Scientist: The target is a bacterial DUF4928 domain-containing protein, with this sequence: MQFTLKINSPNSLQSIICDLIESAFERQREVAGTMIAGAVMQHLVGAKLEIALPGVTIEHHGFSVADAPGGRKGDFLIGDAAIHVTTAPTDALIRKCCDNLNENFRPVIITTQSGAYGAEALARNAGITKRIDVLAVDQFIATNVHEWSKFVLSQRPTTLLQLIEVYNRIIEQCETDPSLKISAG

The starting minibinder is: DDDDDDDDLEEEFERFQRFVSDAINNRDRSRDDRREASRFLLRFLFGESIRRVLRYFRDYERRRRRR

Predicted complex (target, then binder):
């Protein structure tokens, strides 16, 4: 019932993450009205941020927790960076990025590869292309994993196993559905 | 030129991590430190090499120490 991630796969790290996210979309398509892929993406990003920033407290929120107008600046706030994680960027997200800019925050959009193309087009139409950063989630998670593992203060490697452990803890803290967890295969 | 080895790089990366953590968590840090910490962090998370990020950090530290 949980997702499975093969930690000894010969595939690239980026493709392993991409396959995991595709599995989340497949399950989402089988269970109407669920937001499985969005929850997995958000909490994977949260796990990467915790591993990358051991001295910074990362606030994690349940995926379905609504945000009041004027509430959180993004799904994660790191210094002045407002990070938005979405499966499908919209004009409403771009307007929120404009609000971030007007409040002197730096908006970052983390989405799927196809969503990144859409976000770039929407940002172009709004005239903010040069003022935001847009990344694909699989690339974001995979970036610098090997270098990170060599230079982590605790000498803990930033590996798939560490990512799974932190992600599963976030799921336990923030979600009620244990099937969102990842087991190492 | 910068002749790095793994021990020097690891120590410098630890200083960078402490700088970023302190600048983000510490309300008494200057606005410049907060802004630069966020920039360095995002560059690293977005795929800049550790060596390049640490070069930017060294340059920032030197500018701060001039005064």
């Amino acid at each position: 019932m949980q997702f499975t991630l093969k930690i000894n796969s010969p595939n690239s790290l980026q493709s392993i993450i991409c396959d995991l996210i595709e599995s989340a979309f497949e399950r989402q398509r089988e269970v109407a009205g669920t937001m499985i892929a969005g929850a997995v993406m958000q909490h994977l990003v949260g796990a990467k941020l915790e591993i990358a920033l051991p001295g910074v407290t990362i606030e994690h929120h349940g995926f379905s927790v609504a945000d009041a107008p004027g509430g959180r600046k993004g799904d994660f706030l790191i210094g002045d960076a407002a990070i938005h994680v979405t499966t499908a960027p919209t004009d409403a997200l771009i307007r929120k990025c404009c609000d971030n800019l007007n409040e002197n925050f730096r908006p970052v959009i983390i989405t799927t590869q196809s969503g990144a193309y859409g976000a770039e087009a929407l940002a172009r139409n709004a005239g903010i292309t040069k003022r935001i950063d847009v990344l694909a989630v699989d690339q974001f998670i995979a970036t610098n994993v090997h270098e990170w593992s060599k230079f982590v203060l605790s000498q803990r490697p930033t590996t798939l196993l560490q990512l799974i452990e932190v992600y599963n803890r976030i799921i336990e803290q923030c979600e009620t559905d244990p099937s969102l967890k990842i087991s190492a295969g | 030129d910068d002749d790095d080895d793994d021990d020097d790089l690891e120590e410098e990366f630890e200083r960078f991590q402490r700088f970023v953590s302190d600048a983000i968590n510490n309300r008494d840090r200057s606005r410049d430190d907060r802004r630069e910490a966020s920039r360095f962090l995002l560059r690293f998370l977005f795929g800049e090499s550790i060596r390049r990020v640490l070069r930017y950090f060294r340059d920032y530290e030197r500018r701060r120490r001039r005064r």

Colleague: Every structure and outcome here is computed rather than measured, with each effect reflecting how a predicted interface is rated.

Scientist: The first variant is Arg35Glu/Phe46His, in the binder's second helix. What do those residues touch?

Colleague: Nothing can be assigned, because the starting design has no reliable placement on the target. The variant ranks about the same. Reversing a charge and making a ring more polar leave the placement just as uncertain, so the start remains the incumbent.

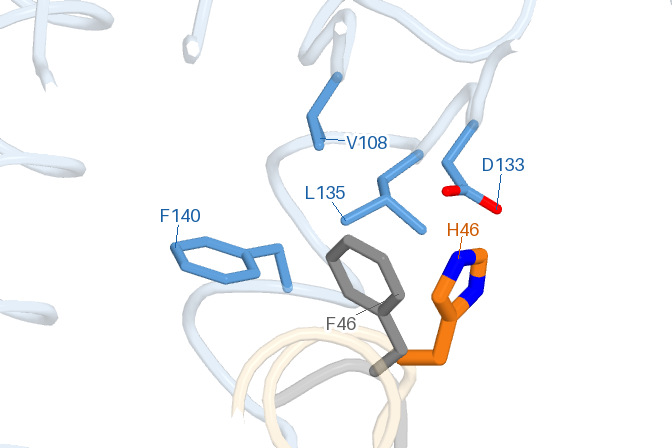
Binder edit Phe46His near target Val108, Asp133, Leu135 and Phe140, with the old side chain gray, the new one orange and target residues blue. Dashes in these pictures mark polar contacts in a single prediction; the discussion ignores those that don't recur across predictions.

Scientist: What about Glu10Arg/Ser38Thr, in the first and second helices, where the old contacts are also unknown?

Colleague: The calculation strongly favors it, and it becomes the incumbent. The binder now has a defined position. Its Thr38 hydrogen-bonds to the backbone of target Asp80 and rests against Asp80 and Ala81, while its Arg10 grazes target Lys150 and Phe151. Threonine keeps serine's hydroxyl and adds a methyl, which may fill the site better, but neither edit can take the credit alone.

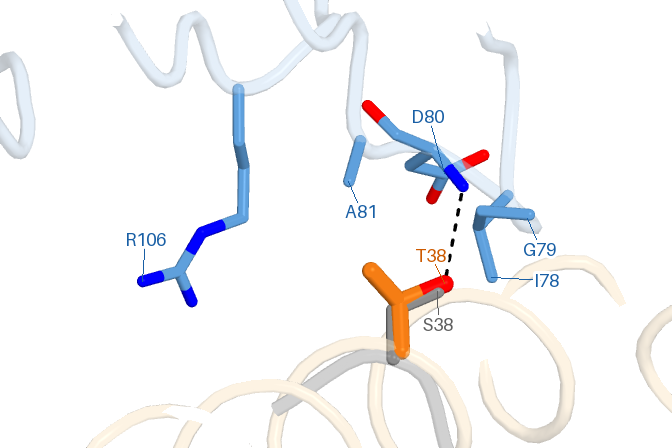
Binder edit Ser38Thr beside target Ile78, Gly79, Asp80, Ala81 and Arg106.

Scientist: Next is Leu45Ala. In the second helix, binder Leu45 lies against target Leu49 and Phe140.

Colleague: That ranks far lower, and the model can no longer place the binder reliably. Alanine's methyl probably cannot reach across the hydrophobic patch that leucine covers. Leu45 stays.

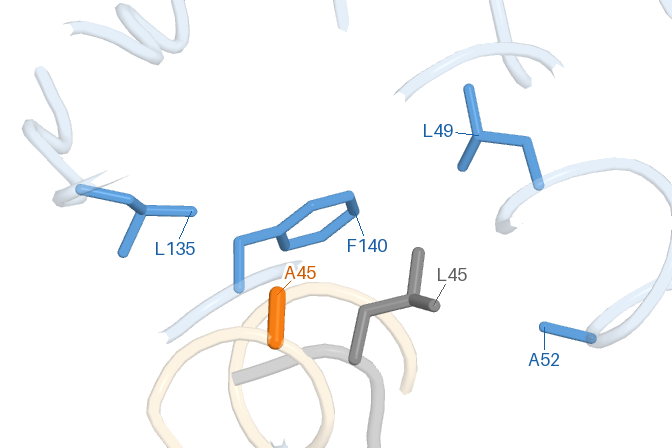
Binder edit Leu45Ala with target Leu49, Ala52, Leu135 and Phe140.

Scientist: And Phe44His/Ile50Lys? Binder Phe44 touches target Asn144 and Trp148, with a backbone hydrogen bond to Asn144. Ile50, in the third helix, touches target Glu147 and Phe151, with a backbone bond to Glu147.

Colleague: The ranking is essentially unchanged, so the incumbent stands. Both backbone bonds survive. His44 loses the ring's packing, and Lys50 gives up Phe151 but adds a hydrogen bond to the Glu147 backbone. Binder Leu9 also loses target Phe151, and Leu45 loses Phe140. The added polar contact may offset some of the lost packing.

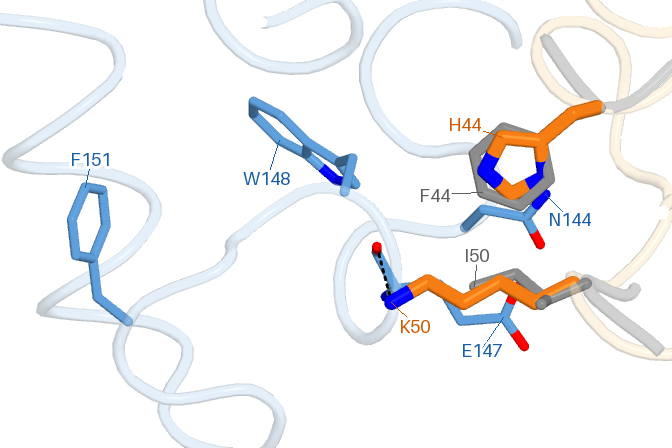
Binder edits Phe44His/Ile50Lys with target Asn144, Glu147, Trp148 and Phe151.

Scientist: Then Arg35Ser/Thr38Arg. Binder Arg35 only brushes target Asp80, while Thr38 bonds to its backbone and nestles against it and Ala81.

Colleague: This pair is heavily disfavored and dropped, with no dependable complex predicted. Arginine might seem a natural partner for aspartate, but threonine's bond goes to the backbone, at close range. A long side chain may not fit there, though Arg35Ser could contribute too.

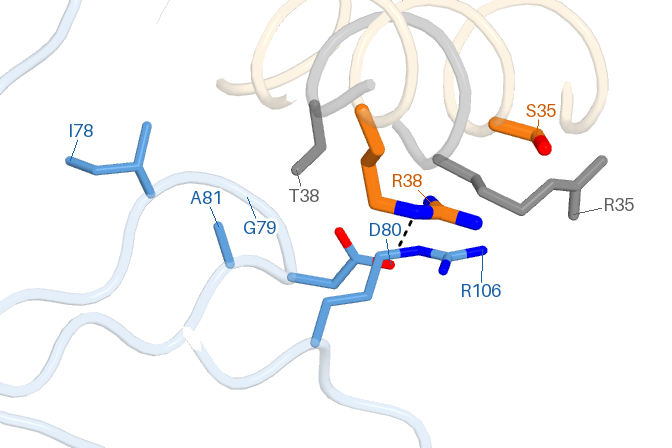
Binder edits Arg35Ser/Thr38Arg near target Ile78, Gly79, Asp80, Ala81 and Arg106.

Scientist: How does Leu42Gln fare? One helical turn beyond Thr38, binder Leu42 sits on target Ala81 and Arg106.

Colleague: It falls far below the incumbent, and the placement becomes uncertain. Glutamine is similar in size, so polarity is the likely problem. Leucine can cover alanine and the hydrocarbon stem of arginine, whereas a buried amide needs hydrogen-bond partners.

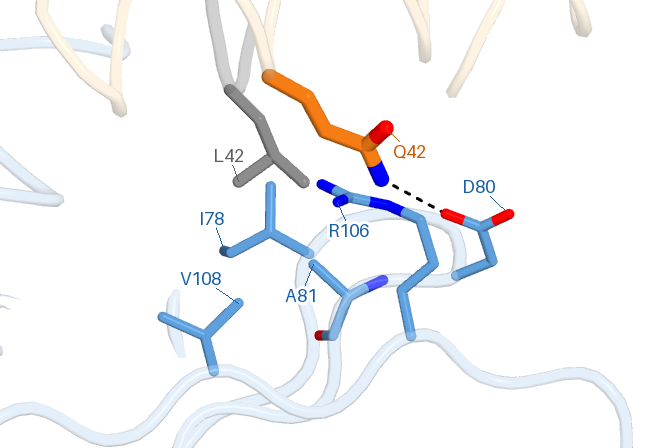
Binder edit Leu42Gln with target Ile78, Asp80, Ala81, Arg106 and Val108.

Scientist: Consider Thr38Glu alone, replacing the binder's contact with target Asp80 and Ala81.

Colleague: The calculation strongly disfavors it and finds no trustworthy arrangement. Glutamate is longer, cannot donate threonine's hydrogen bond, and would bring a negative charge near Asp80. Any of these could matter, and Thr38 is kept.

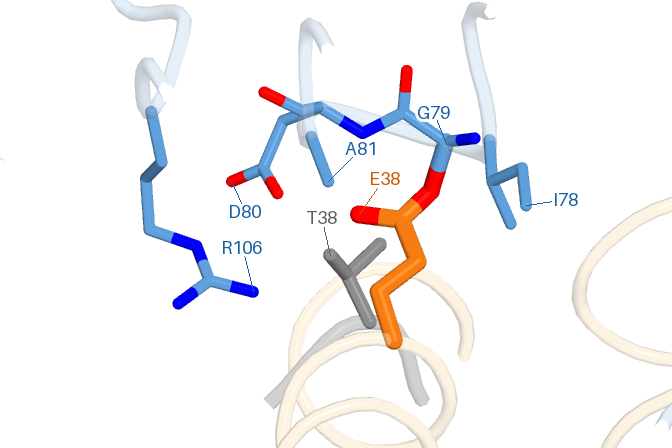
Binder edit Thr38Glu with target Ile78, Gly79, Asp80, Ala81 and Arg106.

Scientist: What of Arg34Ile/Phe44Trp? Binder Arg34, in the second helix, leans on target Gly79 and Asp80, and Phe44 on Asn144 and Trp148.

Colleague: It ranks much lower and is set aside. Without a reliable complex there are no new contacts to read. Tryptophan may be too bulky beside Trp148, or isoleucine may suit the polar loop poorly; the pair cannot distinguish these.

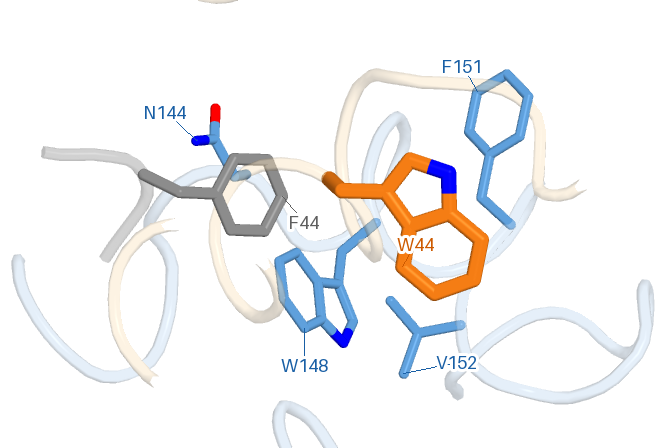
Binder edit Phe44Trp, overlaid on the earlier design's pose, with target Asn144, Trp148, Phe151 and Val152.

Scientist: Now Thr38Tyr/Phe46His. Binder Thr38 holds target Asp80 and Ala81, and in the incumbent Phe46 lies across target Val108, Asp133 and Leu135.

Colleague: The ranking drops steeply and the binder's position is unresolved, so neither edit is kept. Tyrosine has a hydroxyl, but at the far end of a large ring, and histidine offers a more polar face to valine and leucine. Both are plausible costs. The earlier neutral result with Phe46His says little, since that design had no defined interface to lose.

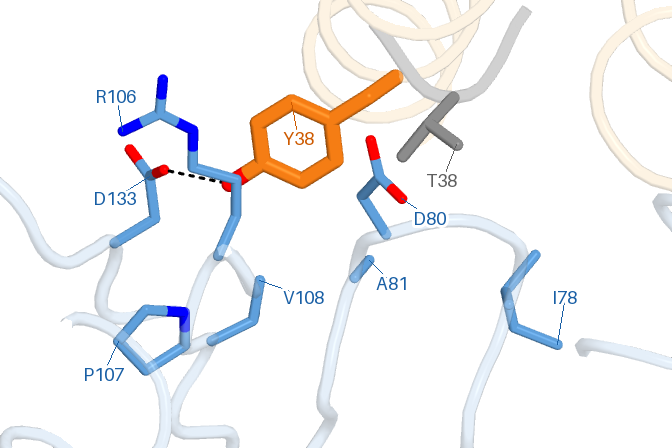
Binder edit Thr38Tyr with target Ile78, Asp80, Ala81, Arg106, Pro107, Val108 and Asp133.

Scientist: In the first helix, what about Leu9Val/Glu14Arg? Binder Leu9 touches target Phe151, and Glu14 has no consistent partner on the target.

Colleague: This ranks higher and becomes the incumbent. Val9 still meets Phe151, Arg14 makes no lasting target contact, and binder Leu45 gains target Leu53. A smaller residue might let the helices settle differently, or the charge reversal might affect the binder's own fold, but the contacts do not establish the cause.

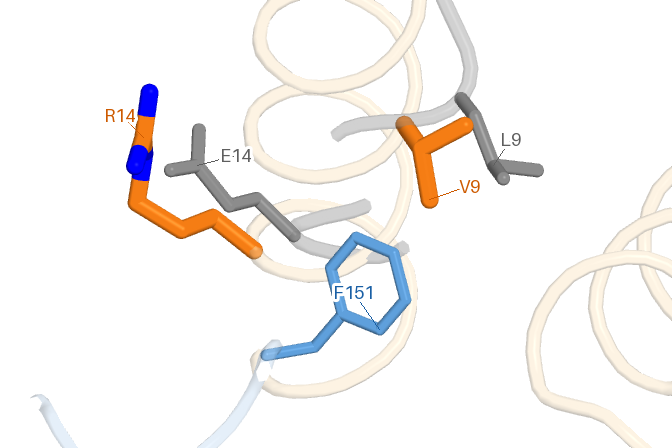
Binder edits Leu9Val/Glu14Arg with target Phe151.

Scientist: Then Leu45Glu, where the binder's leucine now touches target Leu49, Leu53 and Phe140?

Colleague: It is disfavored by a wide margin and discarded, with no credible placement. Burying a carboxylate among those hydrophobic residues would strip away its water with little compensation. Together with alanine, this suggests the position needs both bulk and nonpolar character.

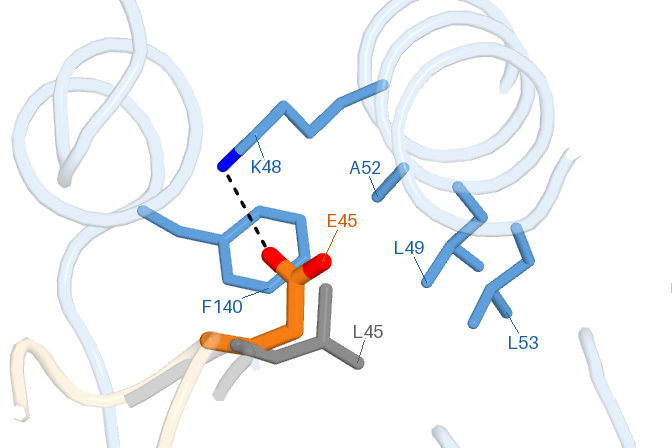
Binder edit Leu45Glu with target Lys48, Leu49, Ala52, Leu53 and Phe140.

Scientist: Next, Arg34Thr. Binder Arg34 currently rests against target Asp80 and forms a salt bridge with it.

Colleague: The calculation favors it, making it the new incumbent. Thr34 only skims target Gly79 and Asp80. Elsewhere, binder Phe13 gains target Trp148, and binder Asn25 gains Val56 and a hydrogen bond to the Thr57 backbone. Binder Asp6 loses its salt bridge to target Lys150, and Ile50 its backbone bond to Glu147. The shorter side chain may allow a small adjustment that helps the first helix more than those losses hurt.

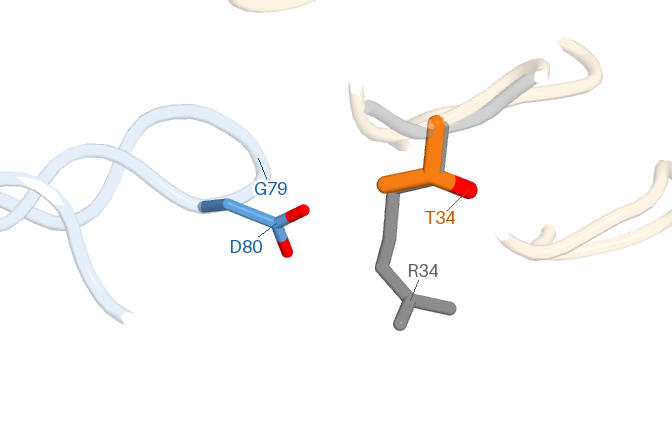
Binder edit Arg34Thr beside target Gly79 and Asp80.

Scientist: And Phe44Tyr/Ile50Leu? Binder Phe44 now touches target Asn144, Glu147 and Trp148, while Ile50 touches Glu147 and Phe151.

Colleague: It ranks far lower, so the incumbent holds. The binder shifts, and Tyr44 retains only Asn144, including the backbone bond. Leu50 keeps both partners and restores the backbone bond to Glu147. Binder Phe13, Asn25 and Leu45 lose their packing against target Trp148, Thr57 and Leu49, respectively. The added hydroxyl or the altered branching may push the binder out of alignment.

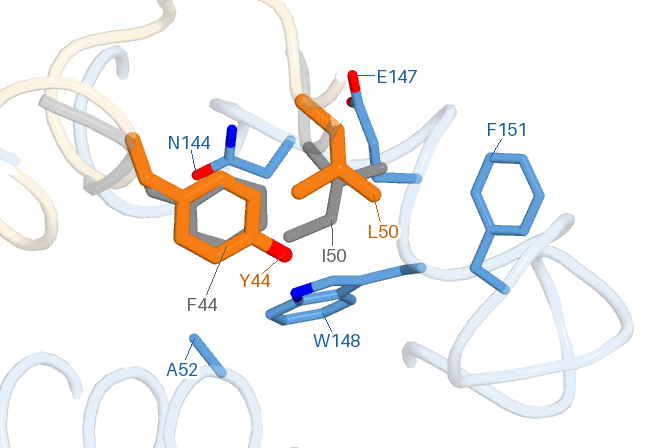
Binder edits Phe44Tyr/Ile50Leu with target Ala52, Asn144, Glu147, Trp148 and Phe151.

Scientist: What about Gln17Arg/Ser21Ala in the first helix? Binder Gln17 hydrogen-bonds to the backbone of target Pro54, and Ser21 grazes Gly55.

Colleague: That ranks lower and is not carried forward. Arg17 merely brushes Pro54, without the bond, and Ala21 lightly touches Gly55 and Val56. Binder Ile50 regains its backbone bond to target Glu147, but Asn25 stops packing against Thr57. A looser hold on this target loop could explain the decline.

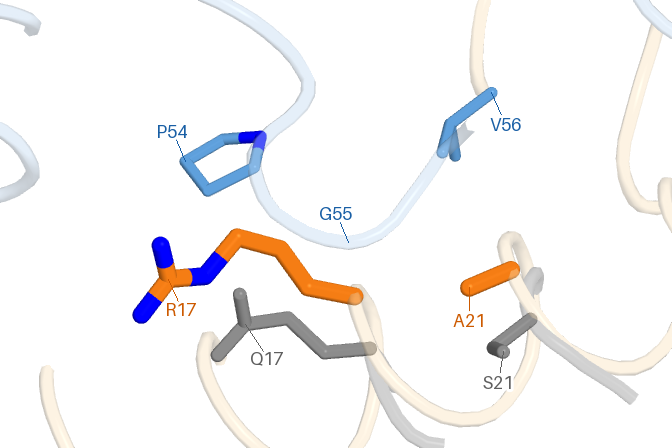
Binder edits Gln17Arg/Ser21Ala along target Pro54, Gly55 and Val56.

Scientist: Then Arg39Glu/Phe44Tyr. Binder Arg39, in the second helix, sits near the like-charged target Arg106, and Phe44 meets Asn144, Glu147 and Trp148.

Colleague: The pair is strongly disfavored, leaving the incumbent in place. No reliable complex emerges, although glutamate should in principle relieve the repulsion. Tyr44 appears in both this and an earlier large drop, which makes it a suspect, but the charge reversal cannot be judged separately.

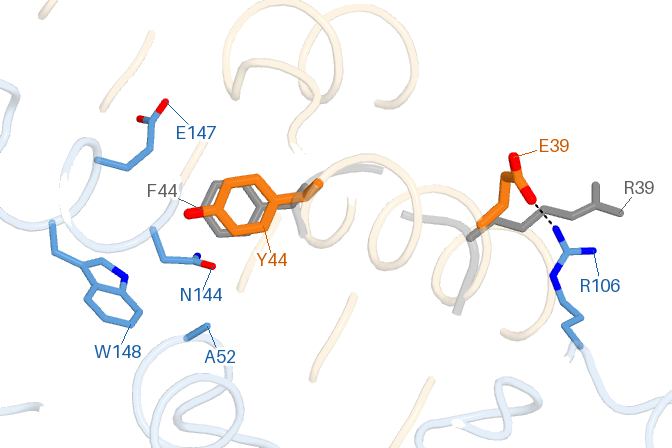
Binder edits Arg39Glu/Phe44Tyr with target Ala52, Arg106, Asn144, Glu147 and Trp148.

Scientist: How about Leu41Phe/Ser49Ala? Binder Leu41, in the second helix, lightly touches target Leu53, Val56 and Ile78. Binder Ser49, in a loop, has no regular target contact.

Colleague: It ranks well below the incumbent, and the placement is lost. Light contact need not mean there is room for a rigid ring. Alternatively, serine may help shape the loop before the third helix. Both original residues stay.

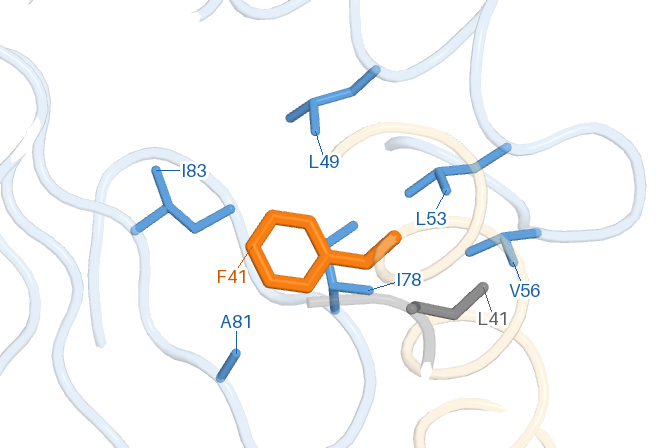
Binder edit Leu41Phe, superimposed on the earlier design's pose, with target Leu49, Leu53, Val56, Ile78, Ala81 and Ile83.

Scientist: And Thr38Arg by itself, again replacing the binder residue that meets target Asp80 and Ala81?

Colleague: It ranks far lower, with no dependable position for the binder, so Thr38 remains. Here arginine alone is enough to cause the drop. Since both charges are disfavored at this position, the site probably calls for a compact shape and a short hydrogen bond.

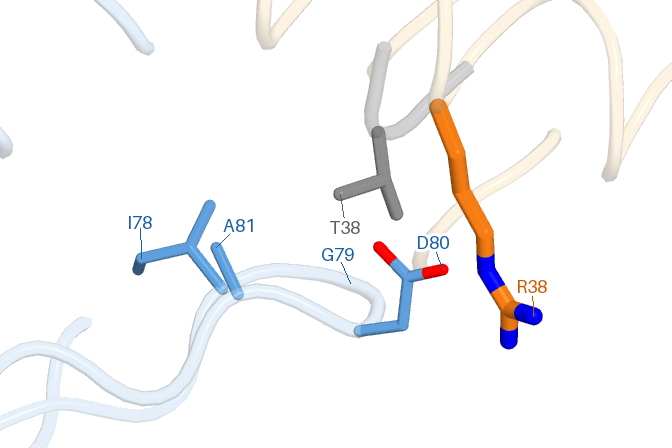
Binder edit Thr38Arg with target Ile78, Gly79, Asp80 and Ala81.

Scientist: What happens with Ser21Ala/Ile50Leu? Binder Ser21 brushes target Gly55, and Ile50 lies against Glu147 and Phe151.

Colleague: The calculation disfavors it, and the incumbent stays. Ala21 presses closer to Gly55, while Leu50 keeps only Phe151. Binder Arg31 gains a salt bridge to target Asp80, Thr34 packs against Gly79, and Phe46 reaches Phe140. However, binder Asn25 loses its packing with target Val56 and Thr57 and its bond to the Thr57 backbone. Asn25 loses contacts in every variant carrying Ala21 or Leu50, so its hold may matter more than these gains.

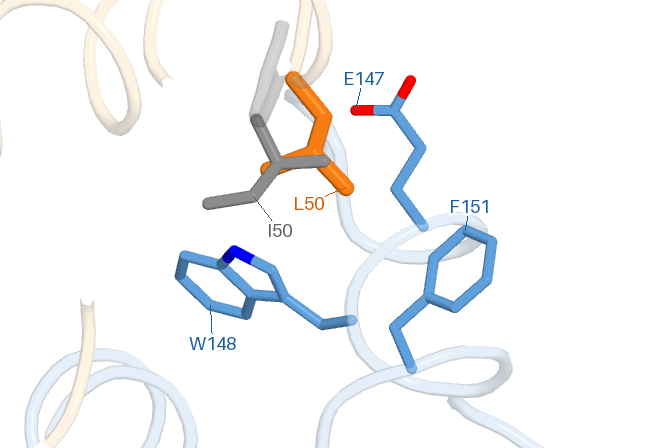
Binder edit Ile50Leu with target Glu147, Trp148 and Phe151.

Scientist: Which design ranks highest overall?

Colleague: The one carrying Leu9Val/Glu10Arg/Glu14Arg/Arg34Thr/Ser38Thr. It ranks far above the start and has a confidently predicted interface: DDDDDDDDVREEFRRFQRFVSDAINNRDRSRDDTREATRFLLRFLFGESIRRVLRYFRDYERRRRRR

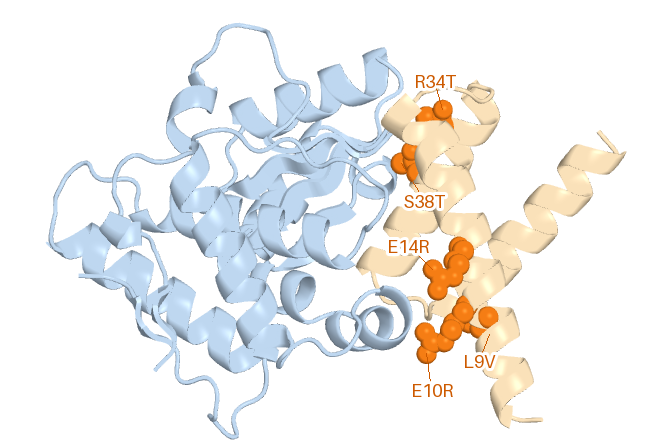
The final complex, with the target pale blue, the binder pale orange and side chains that differ from the start as orange spheres.

Scientist: So what does this target want from a binder?

Colleague: The predictions favor a largely hydrophobic second helix with one compact polar anchor. Single edits support three binder positions best: Thr38 against target Asp80 and Ala81, Leu42 against Ala81 and Arg106, and Leu45 against Leu49, Leu53 and Phe140. Paired edits give weaker support for keeping binder Phe44 by target Trp148, Phe46 over Val108 and Leu135, and Ile50 by Glu147 and Phe151, although His44 with Lys50 is tolerated.

Around that core, the modelled binder covers target Phe151 with Val9, Arg10 and Phe13. Its polar side chains engage the target's backbone: Arg10 at Lys150, Gln17 at Pro54, Asn25 at Gly55 and Thr57, and Arg27 at Gly79. Arg27 also forms a salt bridge with Asp80.

The calculation disfavors long, charged residues at binder position 38, a polar amide at 42, and a small or acidic residue at 45. Larger rings at 38, 41 and 44 appear only in pairs that rank much lower, so they warrant caution. At 34, it favors threonine over arginine even at the cost of a salt bridge, which suggests that the fit of the whole interface counts for more than one attractive charge pair.